The target was a 2OG-Fe dioxygenase family protein from Salmonella enterica.

Target sequence: MNMTDEVNIAKYTDMASDLTDKFYITGNVDEAFSNTITRTTAWRNFAKSWFDLQQDGYMADGGTYRSRRYAEFLVDPARQIVEVQPQVPYRQSKALNYLNGDVDRHYLSIAPETISNEAFCHILLECSRILAVKHPETLWRARIFQNRISAQRREPGSPTPEGIHRDGADYVLTILSDRQSVVGGESSMYSADGNTRLSSMLMRDPGDFILLDDRQTMHGVTNIECEKQADTGYRDVMVVMYTAE

Starting nanobody, numbered sequentially along the chain: QVQLVESGGGLVQPGGSLRLSCAASGFTSDDFDNIVMGWFRQAPGQGLEAVAAIFGNEIIRYYADSVKGRFTISRDNSKNTLYLQMNSLRAEDTAVYYCAAALNFELFYNRNPSYWGQGTLVTVSS

Predicted complex (target, then binder):
């Protein structure tokens, strides 16, 4: 073990302790994962991939402000490998999502260039290292969305149209790839019963993230609106839902 | 020109192990790290089955449900060599195994890779 490995282990241990004690952690990937990945060409290509998402056809409010791509993976933190899964529809129970529960939703796959992208892979694996401190030798199913929420002049976008909710995973990572010309979009984490706000964060910079225990919290995000001087704007996030296999 | 040459096939008893190798040459594309390499197999009278795949970054992998936990795919990019470690072999693993390369995983999974090896026979029999 070299000095870099010892520093990284300490950071993962501290973050895992915070996750255990507070049920959430926040930060930026450049500090938390001990690299400056948001300043790389790989990150720029990762962020550009949000311009090639598919409009979500499963909006109960009839809104056109959400675009998505979806993929599933098995993640093995111990061996540092990720197993891609064939294209599958996304499904939640009715108890978790009263709008679209018990319905197969068919989304476009995350693009091959994005799946092989260094920033994508490192985020997925680095987050799993935090989980591996708490859950050694656990294999994780990662369900991943790329989400773009758009706002138009006088037409806000809703990152969580269902309101305060759970995703039905063990842990949920939300990470900002980019935001442009929007106000709002504040993330809030709540107690398991939804009655007490534990914390909030406005993700501003590329790589800002929230990792939460989805069994011990609920969460939601405020609407976004265009800045006064803009006709359009967007908030781009990747959501990784980890479930133990 | 791209060439894929398999080796390591043979006869083995149920429960045994084999390691297949695929030597790859001729990759000159700047998009090499997006090239997916892997293995198909074809049993007599059956269609092709995608067995396992690995991306150029050596991190992202795929396994068919029929081989999960028993087979391990890997590659050594310094040697341009692809491997398939097959453990706990069963009679139903008997097939010709083909090394293949595709521009992306969807092409690979849908049996449309750009390059194929000649195949190597694996027989699992008492």
């Amino acid at each position: 073990m070299n000095m870099t490995d010892e520093v990284n282990i300490a950071k993962y241990t501290d973050m895992a302790s915070d996750l255990t004690d507070k049920f959430y952690i926040t930060g930026n990937v450049d500090e938390a994962f001990s690299n400056t990945i948001t300043r790389t060409t790989a990150w720029r290509n990762f962020a550009k991939s949000w311009f090639d998402l598919q409009q979500d056809g499963y909006m109960a409010d009839g809104g056109t402000y959400r675009s998505r791509r979806y993929a599933e993976f098995l993640v093995d933190p111990a061996r540092q490998i990720v197993e891609v899964q064939p294209q599958v529809p996304y499904r939640q129970s009715k108890a978790l999502n009263y709008l679209n529960g018990d319905v197969d939703r068919h989304y476009l796959s995350i693009a091959p260039e994005t799946i092989s992208n260094e920033a994508f892979c490192h985020i997925l694996l680095e987050c799993s290292r935090i989980l591996a401190v708490k859950h050694p030798e656990t294999l994780w199913r990662a369900r991943i969305f790329q989400n773009r929420i758009s706002a138009q002049r006088r037409e806000p976008g809703s990152p969580t149209p269902e309101g305060i909710h759970r995703d039905g995973a063990d842990y949920v990572l939300t990470i900002l790839s980019d935001r442009q010309s929007v106000v709002g979009g504040e993330s809030s984490m709540y107690s398991a019963d939804g009655n007490t706000r534990l914390s909030s964060m406005l993700m501003r910079d590329p790589g800002d993230f929230i990792l939460l225990d989805d069994r011990q919290t609920m969460h939601g995000v405020t609407n976004i609106e265009c800045e006064k001087q803009a006709d359009t704007g967007y908030r781009d996030v990747m959501v990784v839902m980890y479930t133990a296999e | 020109q791209v060439q894929l040459v398999e080796s390591g096939g043979g006869l083995v008893q149920p429960g045994g192990s084999l390691r297949l190798s695929c030597a790859a040459s001729g990759f000159t594309s700047d998009d090499f790290d997006n090239i997916v390499m892997g293995w198909f197999r074809q049993a007599p009278g059956q269609g092709l089955e995608a067995v396992a795949a690995i991306f150029g970054n050596e991190i992202i992998r795929y396994y068919a449900d029929s081989v999960k936990g028993r087979f391990t795919i890997s590659r050594d990019n310094s040697k341009n060599t692809l491997y398939l470690q097959m453990n706990s072999l069963r009679a139903e693993d008997t097939a010709v195994y083909y090394c293949a390369a595709a521009l992306n995983f969807e092409l690979f999974y849908n049996r449309n890779p750009s390059y194929w090896g000649q195949g190597t026979l694996v027989t699992v029999s008492s």

All structures and binding changes described here were predicted by computation, not observed in experiments.

The first design combined N34I, N57Y and I59Q, and in our computational screen it was predicted to weaken binding. In the starting nanobody, Asn34 had grazed target Glu113 and Ser116, Asn57 had hydrogen-bonded to the Ser116 backbone, and Ile59 had rested against target Val82 and Leu125. The variant could not be placed reliably on the target. Replacing a compact hydrogen-bonding group and making a hydrophobic contact polar may both have cost something.

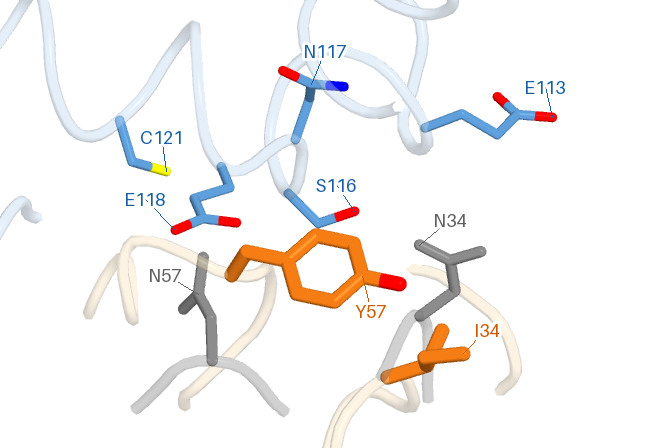
N57Y and N34I overlaid on the earlier pose near target Glu113, Ser116 and Asn117, with old side chains gray, new ones orange and target residues blue. In every panel, a dashed line is a polar contact in that particular model; the description keeps to bonds found in a majority of the models.

For the N34S, F55L and F105W variant, predicted affinity fell sharply relative to the current lead, still the starting nanobody. Binder Phe55 had lain against target Ile115 and Ser116, and binder Phe105 against target Val84. One nonpolar contact residue shrank while the other grew, but with no dependable model of the complex, the damage could not be traced to either.

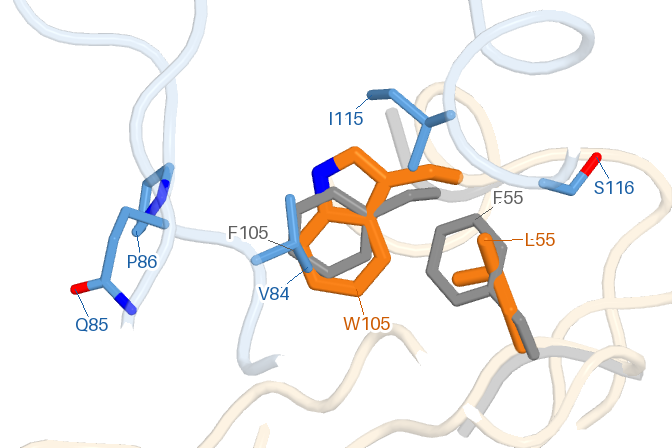
F105W and F55L overlaid on the earlier pose near target Val84, Pro86, Ile115 and Ser116.

The F55Q, I60W and F105V variant was modelled to engage the target far less strongly than the current lead, and its placement was uncertain. Binder Ile60 had sat among target Val82, Val84, Ile115 and Cys121, a hydrophobic patch between strand and helix. Tryptophan was plausibly too large there, although two contacting phenylalanines were removed as well.

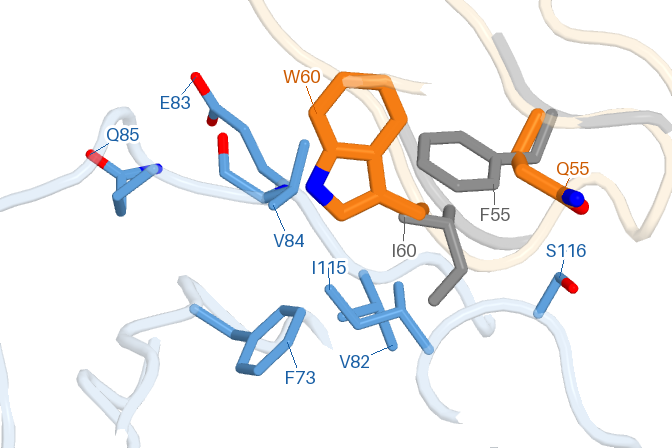
I60W and F55Q overlaid on the earlier pose near target Val82, Val84, Ile115 and Ser116.

The pair F55H and E106W was predicted to be roughly neutral for binding. Binder Glu106 had only brushed target Ser109, whereas the broad tryptophan ring lay against Ser109 and Pro112. Binder His55 kept target Ser116 but lost Ile115, and contacts elsewhere with target Glu83, Val84 and Pro86 also dropped away. Gains and losses may have cancelled, and the starting nanobody remained the current lead.

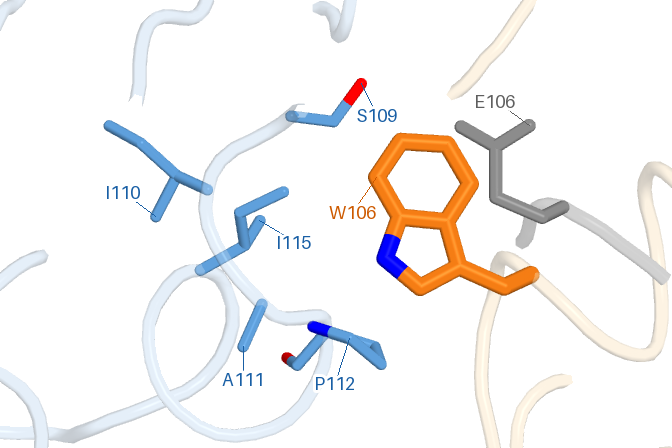
E106W beside target Ser109, Ile110, Pro112 and Ile115.

Together, R61F, Y62I and F105I were predicted to weaken binding greatly. Binder Arg61 had touched target Ile81 and formed backbone hydrogen bonds with Val82 and Val84, while binder Tyr62 and Phe105 had met target Pro86 and Val84, respectively. No reliable complex emerged. Backbone bonds need no particular side chain, but the substitutions may have disturbed the packing that held the two strands together.

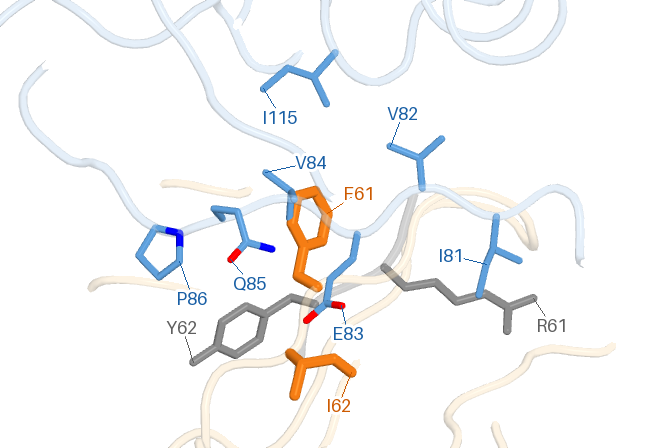
R61F and Y62I overlaid on the earlier pose along target Ile81 through Pro86.

For the I60V and E106W variant, computed affinity rose greatly. Binder Val60, one carbon smaller than isoleucine, retained only target Ile115 of its former partners, while binder Trp106 again covered target Ser109 and Pro112. Ring stacking on proline probably helped, and valine may have eased crowding. Since E106W had brought no net gain alongside F55H, its companion evidently mattered. This design became the current lead, carrying both substitutions forward.

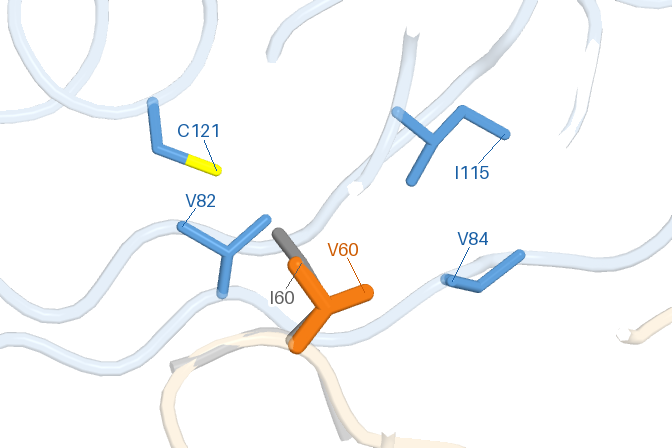
I60V among target Val82, Val84, Ile115 and Cys121.

The V60Q and W106E variant was expected to engage the target much less strongly than the new lead. It removed the ring from target Ser109 and Pro112, put a polar amide where valine had met target Ile115, and yielded no trustworthy pose. It differed from the starting nanobody only at position 60, which suggested that glutamine itself suited this hydrophobic patch poorly.

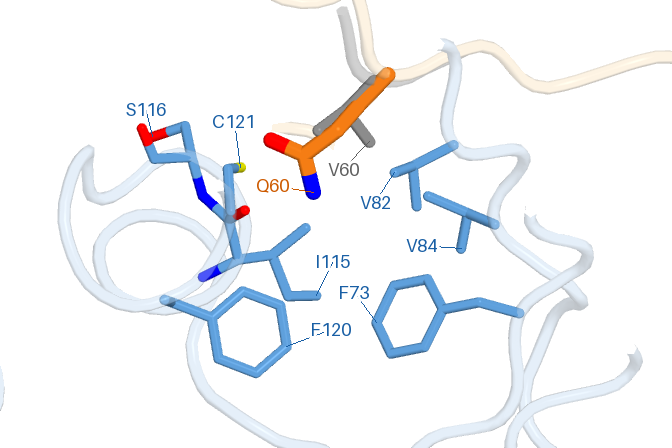
V60Q overlaid on the earlier pose near target Val82, Val84, Ile115 and Cys121.

The combination of S29A, N104D and Y109L was predicted to be highly detrimental. Binder position 29 made no lasting contact in either form, and Asp104 touched target Pro112 as Asn104 had. Binder Leu109, however, lost the tyrosine's contact with target Pro86, as did binder Tyr62. Either the uncovered proline or the new charge beside nonpolar Pro112 could have contributed.

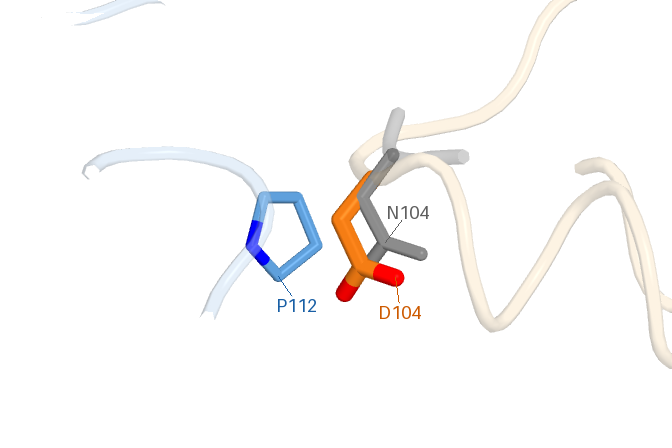
N104D beside target Pro112.

In the screen, G56W, F105I and P113A were predicted to weaken binding severely. The new binder Trp56 merely grazed target Ser116, and binder position 113 stayed out of contact. Binder Ile105 left target Val84 and only skimmed Pro112. Binder Phe55 also lost Val84, and Tyr62 and Tyr109 both lost target Pro86, suggesting that this whole side of the interface had loosened.

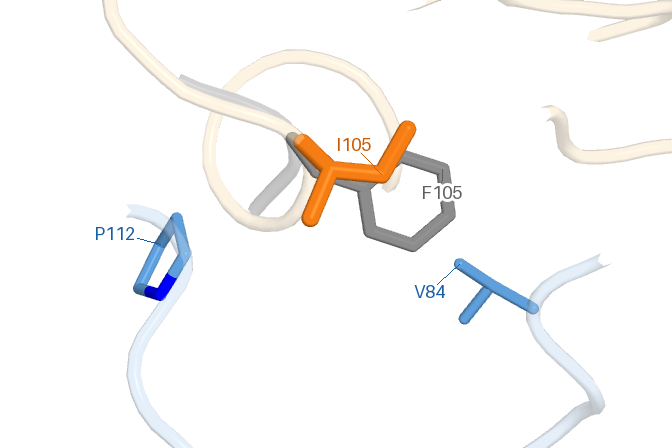
F105I with target Val84 and Pro112.

With F55H and A102G, predicted affinity fell far below that of the current lead. Binder Phe55 had spanned target Val84, Ile115 and Ser116, but the smaller, more polar histidine reached only Ser116. Binder Trp106 gained target Ile115, while binder Tyr62 lost target Pro86. Binder position 102 had no steady contact, so any effect of glycine was probably indirect, perhaps through a more flexible CDR3 loop.

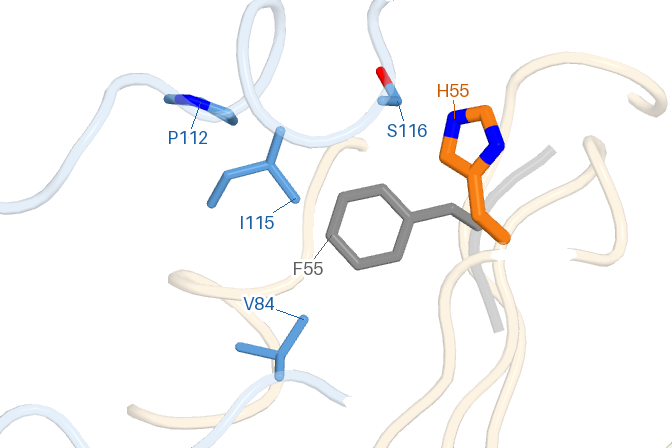
F55H near target Val84, Pro112, Ile115 and Ser116.

The I59F and Y109M variant bound much more weakly than the current lead in the calculations, with no well-defined pose. Binder Ile59 had fitted against target Ile81, Val82 and Leu125 while pairing its backbone with Val82. A rigid phenyl ring may have crowded that pairing, and methionine offered no ring to replace binder Tyr109 against target Pro86.

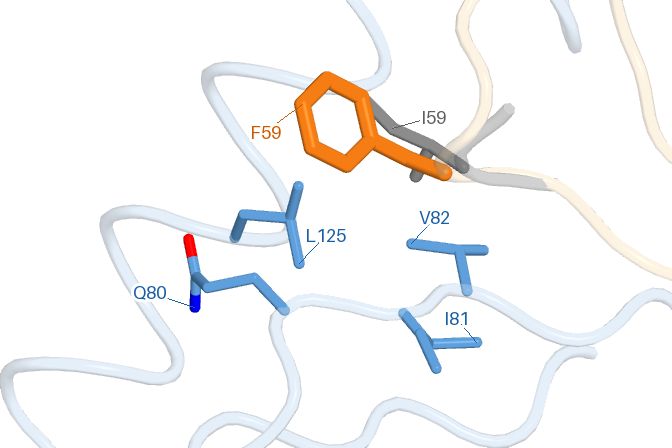
I59F beside target Gln80, Ile81, Val82 and Leu125.

Pairing V60G with N104Y was computed to be very harmful to binding. Glycine removed the side chain that had met target Ile115, and tyrosine added bulk where asparagine had touched target Pro112. A cavity at one site and crowding at the other were both plausible, but the complex was too uncertain to show either.

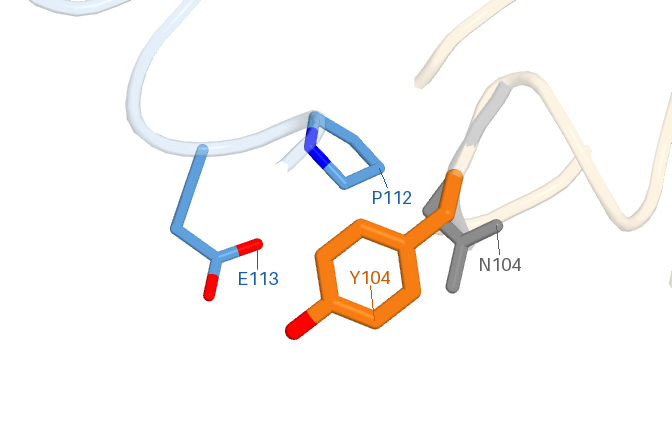
N104Y overlaid on the earlier pose near target Pro112 and Glu113.

The design with F105I, W106Y and Y109F was predicted to weaken binding markedly. In the current lead, these CDR3 positions had covered target Val84, the Ser109 and Pro112 pair, and Pro86, respectively. Although each substitution was fairly conservative, no convincing pose remained. Tyrosine may have been too small to stand in for tryptophan, but it was never tested alone.

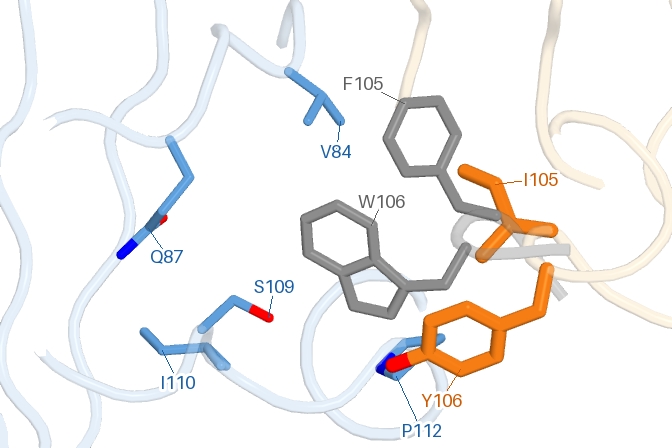
W106Y and F105I near target Val84, Ser109, Ile110 and Pro112.

For the V60T, W106E and F108W variant, expected affinity dropped steeply, and the binding geometry was unresolved. Threonine resembled valine in shape but brought a hydroxyl to the site facing target Ile115, while glutamate gave up the ring against target Ser109 and Pro112. Both seemed likelier causes than the change at binder Phe108, which had made no stable contact.

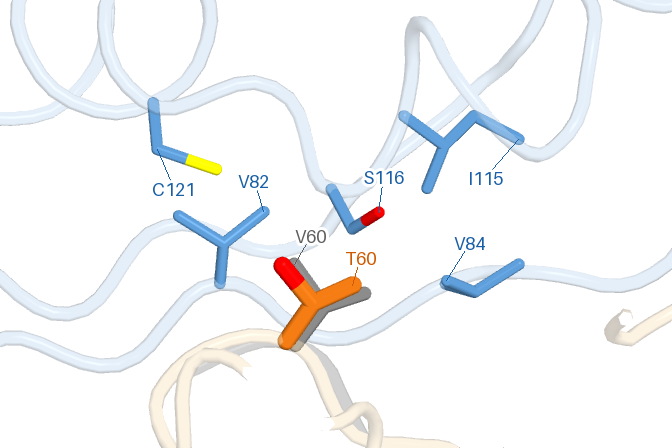
V60T among target Val82, Val84, Ile115 and Cys121.

The F55H, F105I and Y109L variant was predicted to engage the target more strongly than the current lead. Binder His55 kept only target Ser116, Ile105 preserved the contact with target Val84, and Leu109 left target Pro86 to graze Val84. Meanwhile, binder Ile59 gained target Cys121, and binder Trp106 gained Val84 and a hydrogen bond to the backbone of target Ile110.

Each substitution had appeared earlier in a design that fared badly. Together, the three smaller side chains may have let the tryptophan settle closer to the target. All three were carried forward in the new lead.

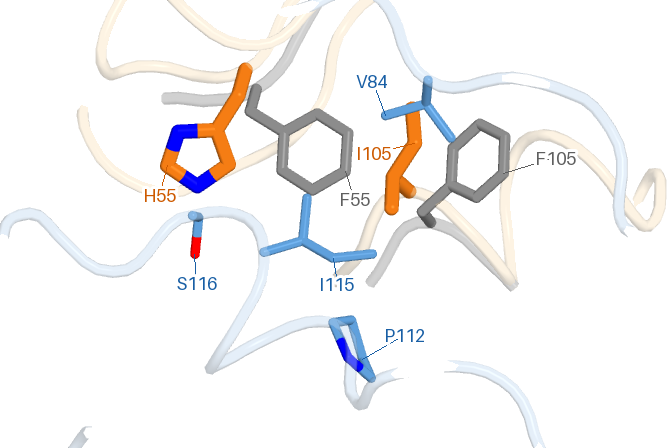
F55H and F105I near target Val84, Pro112, Ile115 and Ser116.

Relative to that lead, V60N, L103G and W106E were predicted to be strongly detrimental, leaving no credible pose. Glutamate could hardly reproduce the packing of binder Trp106 across target Val84, Ser109, Pro112 and Ile115, or donate its hydrogen bond to Ile110. Asparagine also made the binder's position 60 polar, and replacing its noncontacting Leu103 with glycine may have loosened the loop.

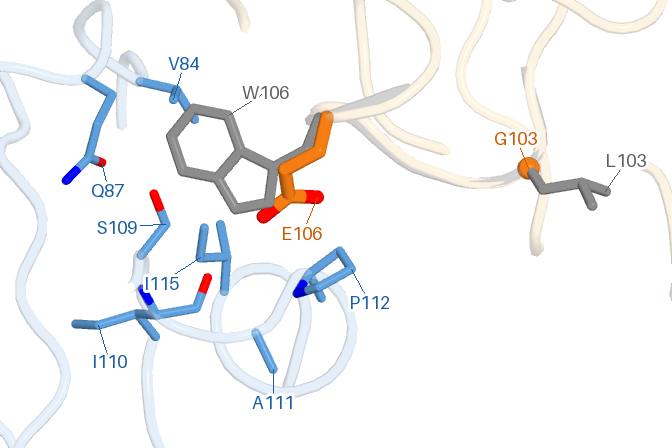
W106E and L103G overlaid on the earlier pose near target Val84, Ser109, Ile110 and Pro112.

Our screen predicted that R61S with L109I would weaken binding greatly. Binder Arg61 had leaned on target Ile81 while pairing with the target strand, whereas binder Leu109 had scarcely reached target Val84. Serine was probably too short to cover Ile81, although the variant could not be positioned reliably and an effect of isoleucine could not be excluded.

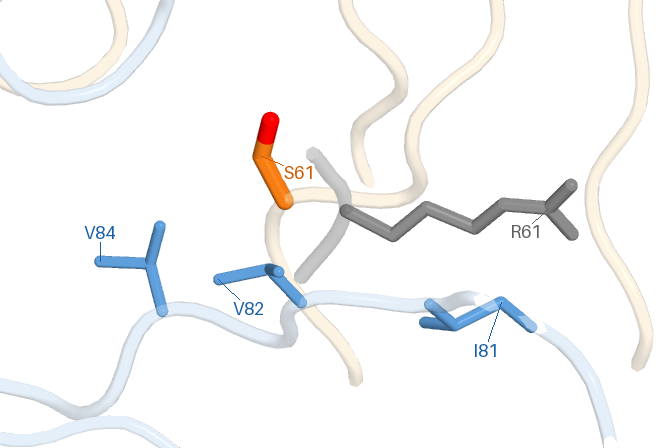
R61S overlaid on the earlier pose beside target Ile81, Val82 and Val84.

The best design overall carried F55H, I60V, F105I, E106W and Y109L. It was predicted to bind far better than the starting nanobody, with a confidently modelled interface.

Final sequence: QVQLVESGGGLVQPGGSLRLSCAASGFTSDDFDNIVMGWFRQAPGQGLEAVAAIHGNEIVRYYADSVKGRFTISRDNSKNTLYLQMNSLRAEDTAVYYCAAALNIWLFLNRNPSYWGQGTLVTVSS

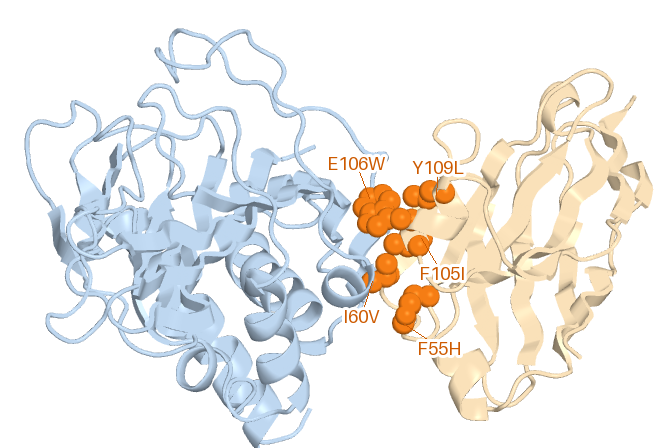
The final complex, with the target pale blue, the binder pale orange and the side chains that differ from the start as orange spheres.

The predictions favored a binder that paired its CDR2 backbone with the target strand at Val82 and Val84. Binder Ile59 and Arg61 made those bonds, with side chains able to pack against target Val82, Cys121 and Ile81. Around them, binder Asn57 hydrogen-bonded to target Ser116, Tyr62 and Tyr63 covered target Pro86 and Glu83, Asn104 touched target Pro112, and Lys68 formed a salt bridge with Glu83.

On the hydrophobic surface beside the strand, the predictions favored a small, nonpolar valine at binder position 60 together with tryptophan at 106, which supplied both a broad ring and a hydrogen-bond donor. Binder His55, Ile105 and Leu109 were favored as a set. The designs to avoid had polar residues, glycine or tryptophan at 60, gave up Trp106, or replaced Ile59 or Arg61. Because the substitutions came in groups, these preferences were best supported in the combinations actually modelled.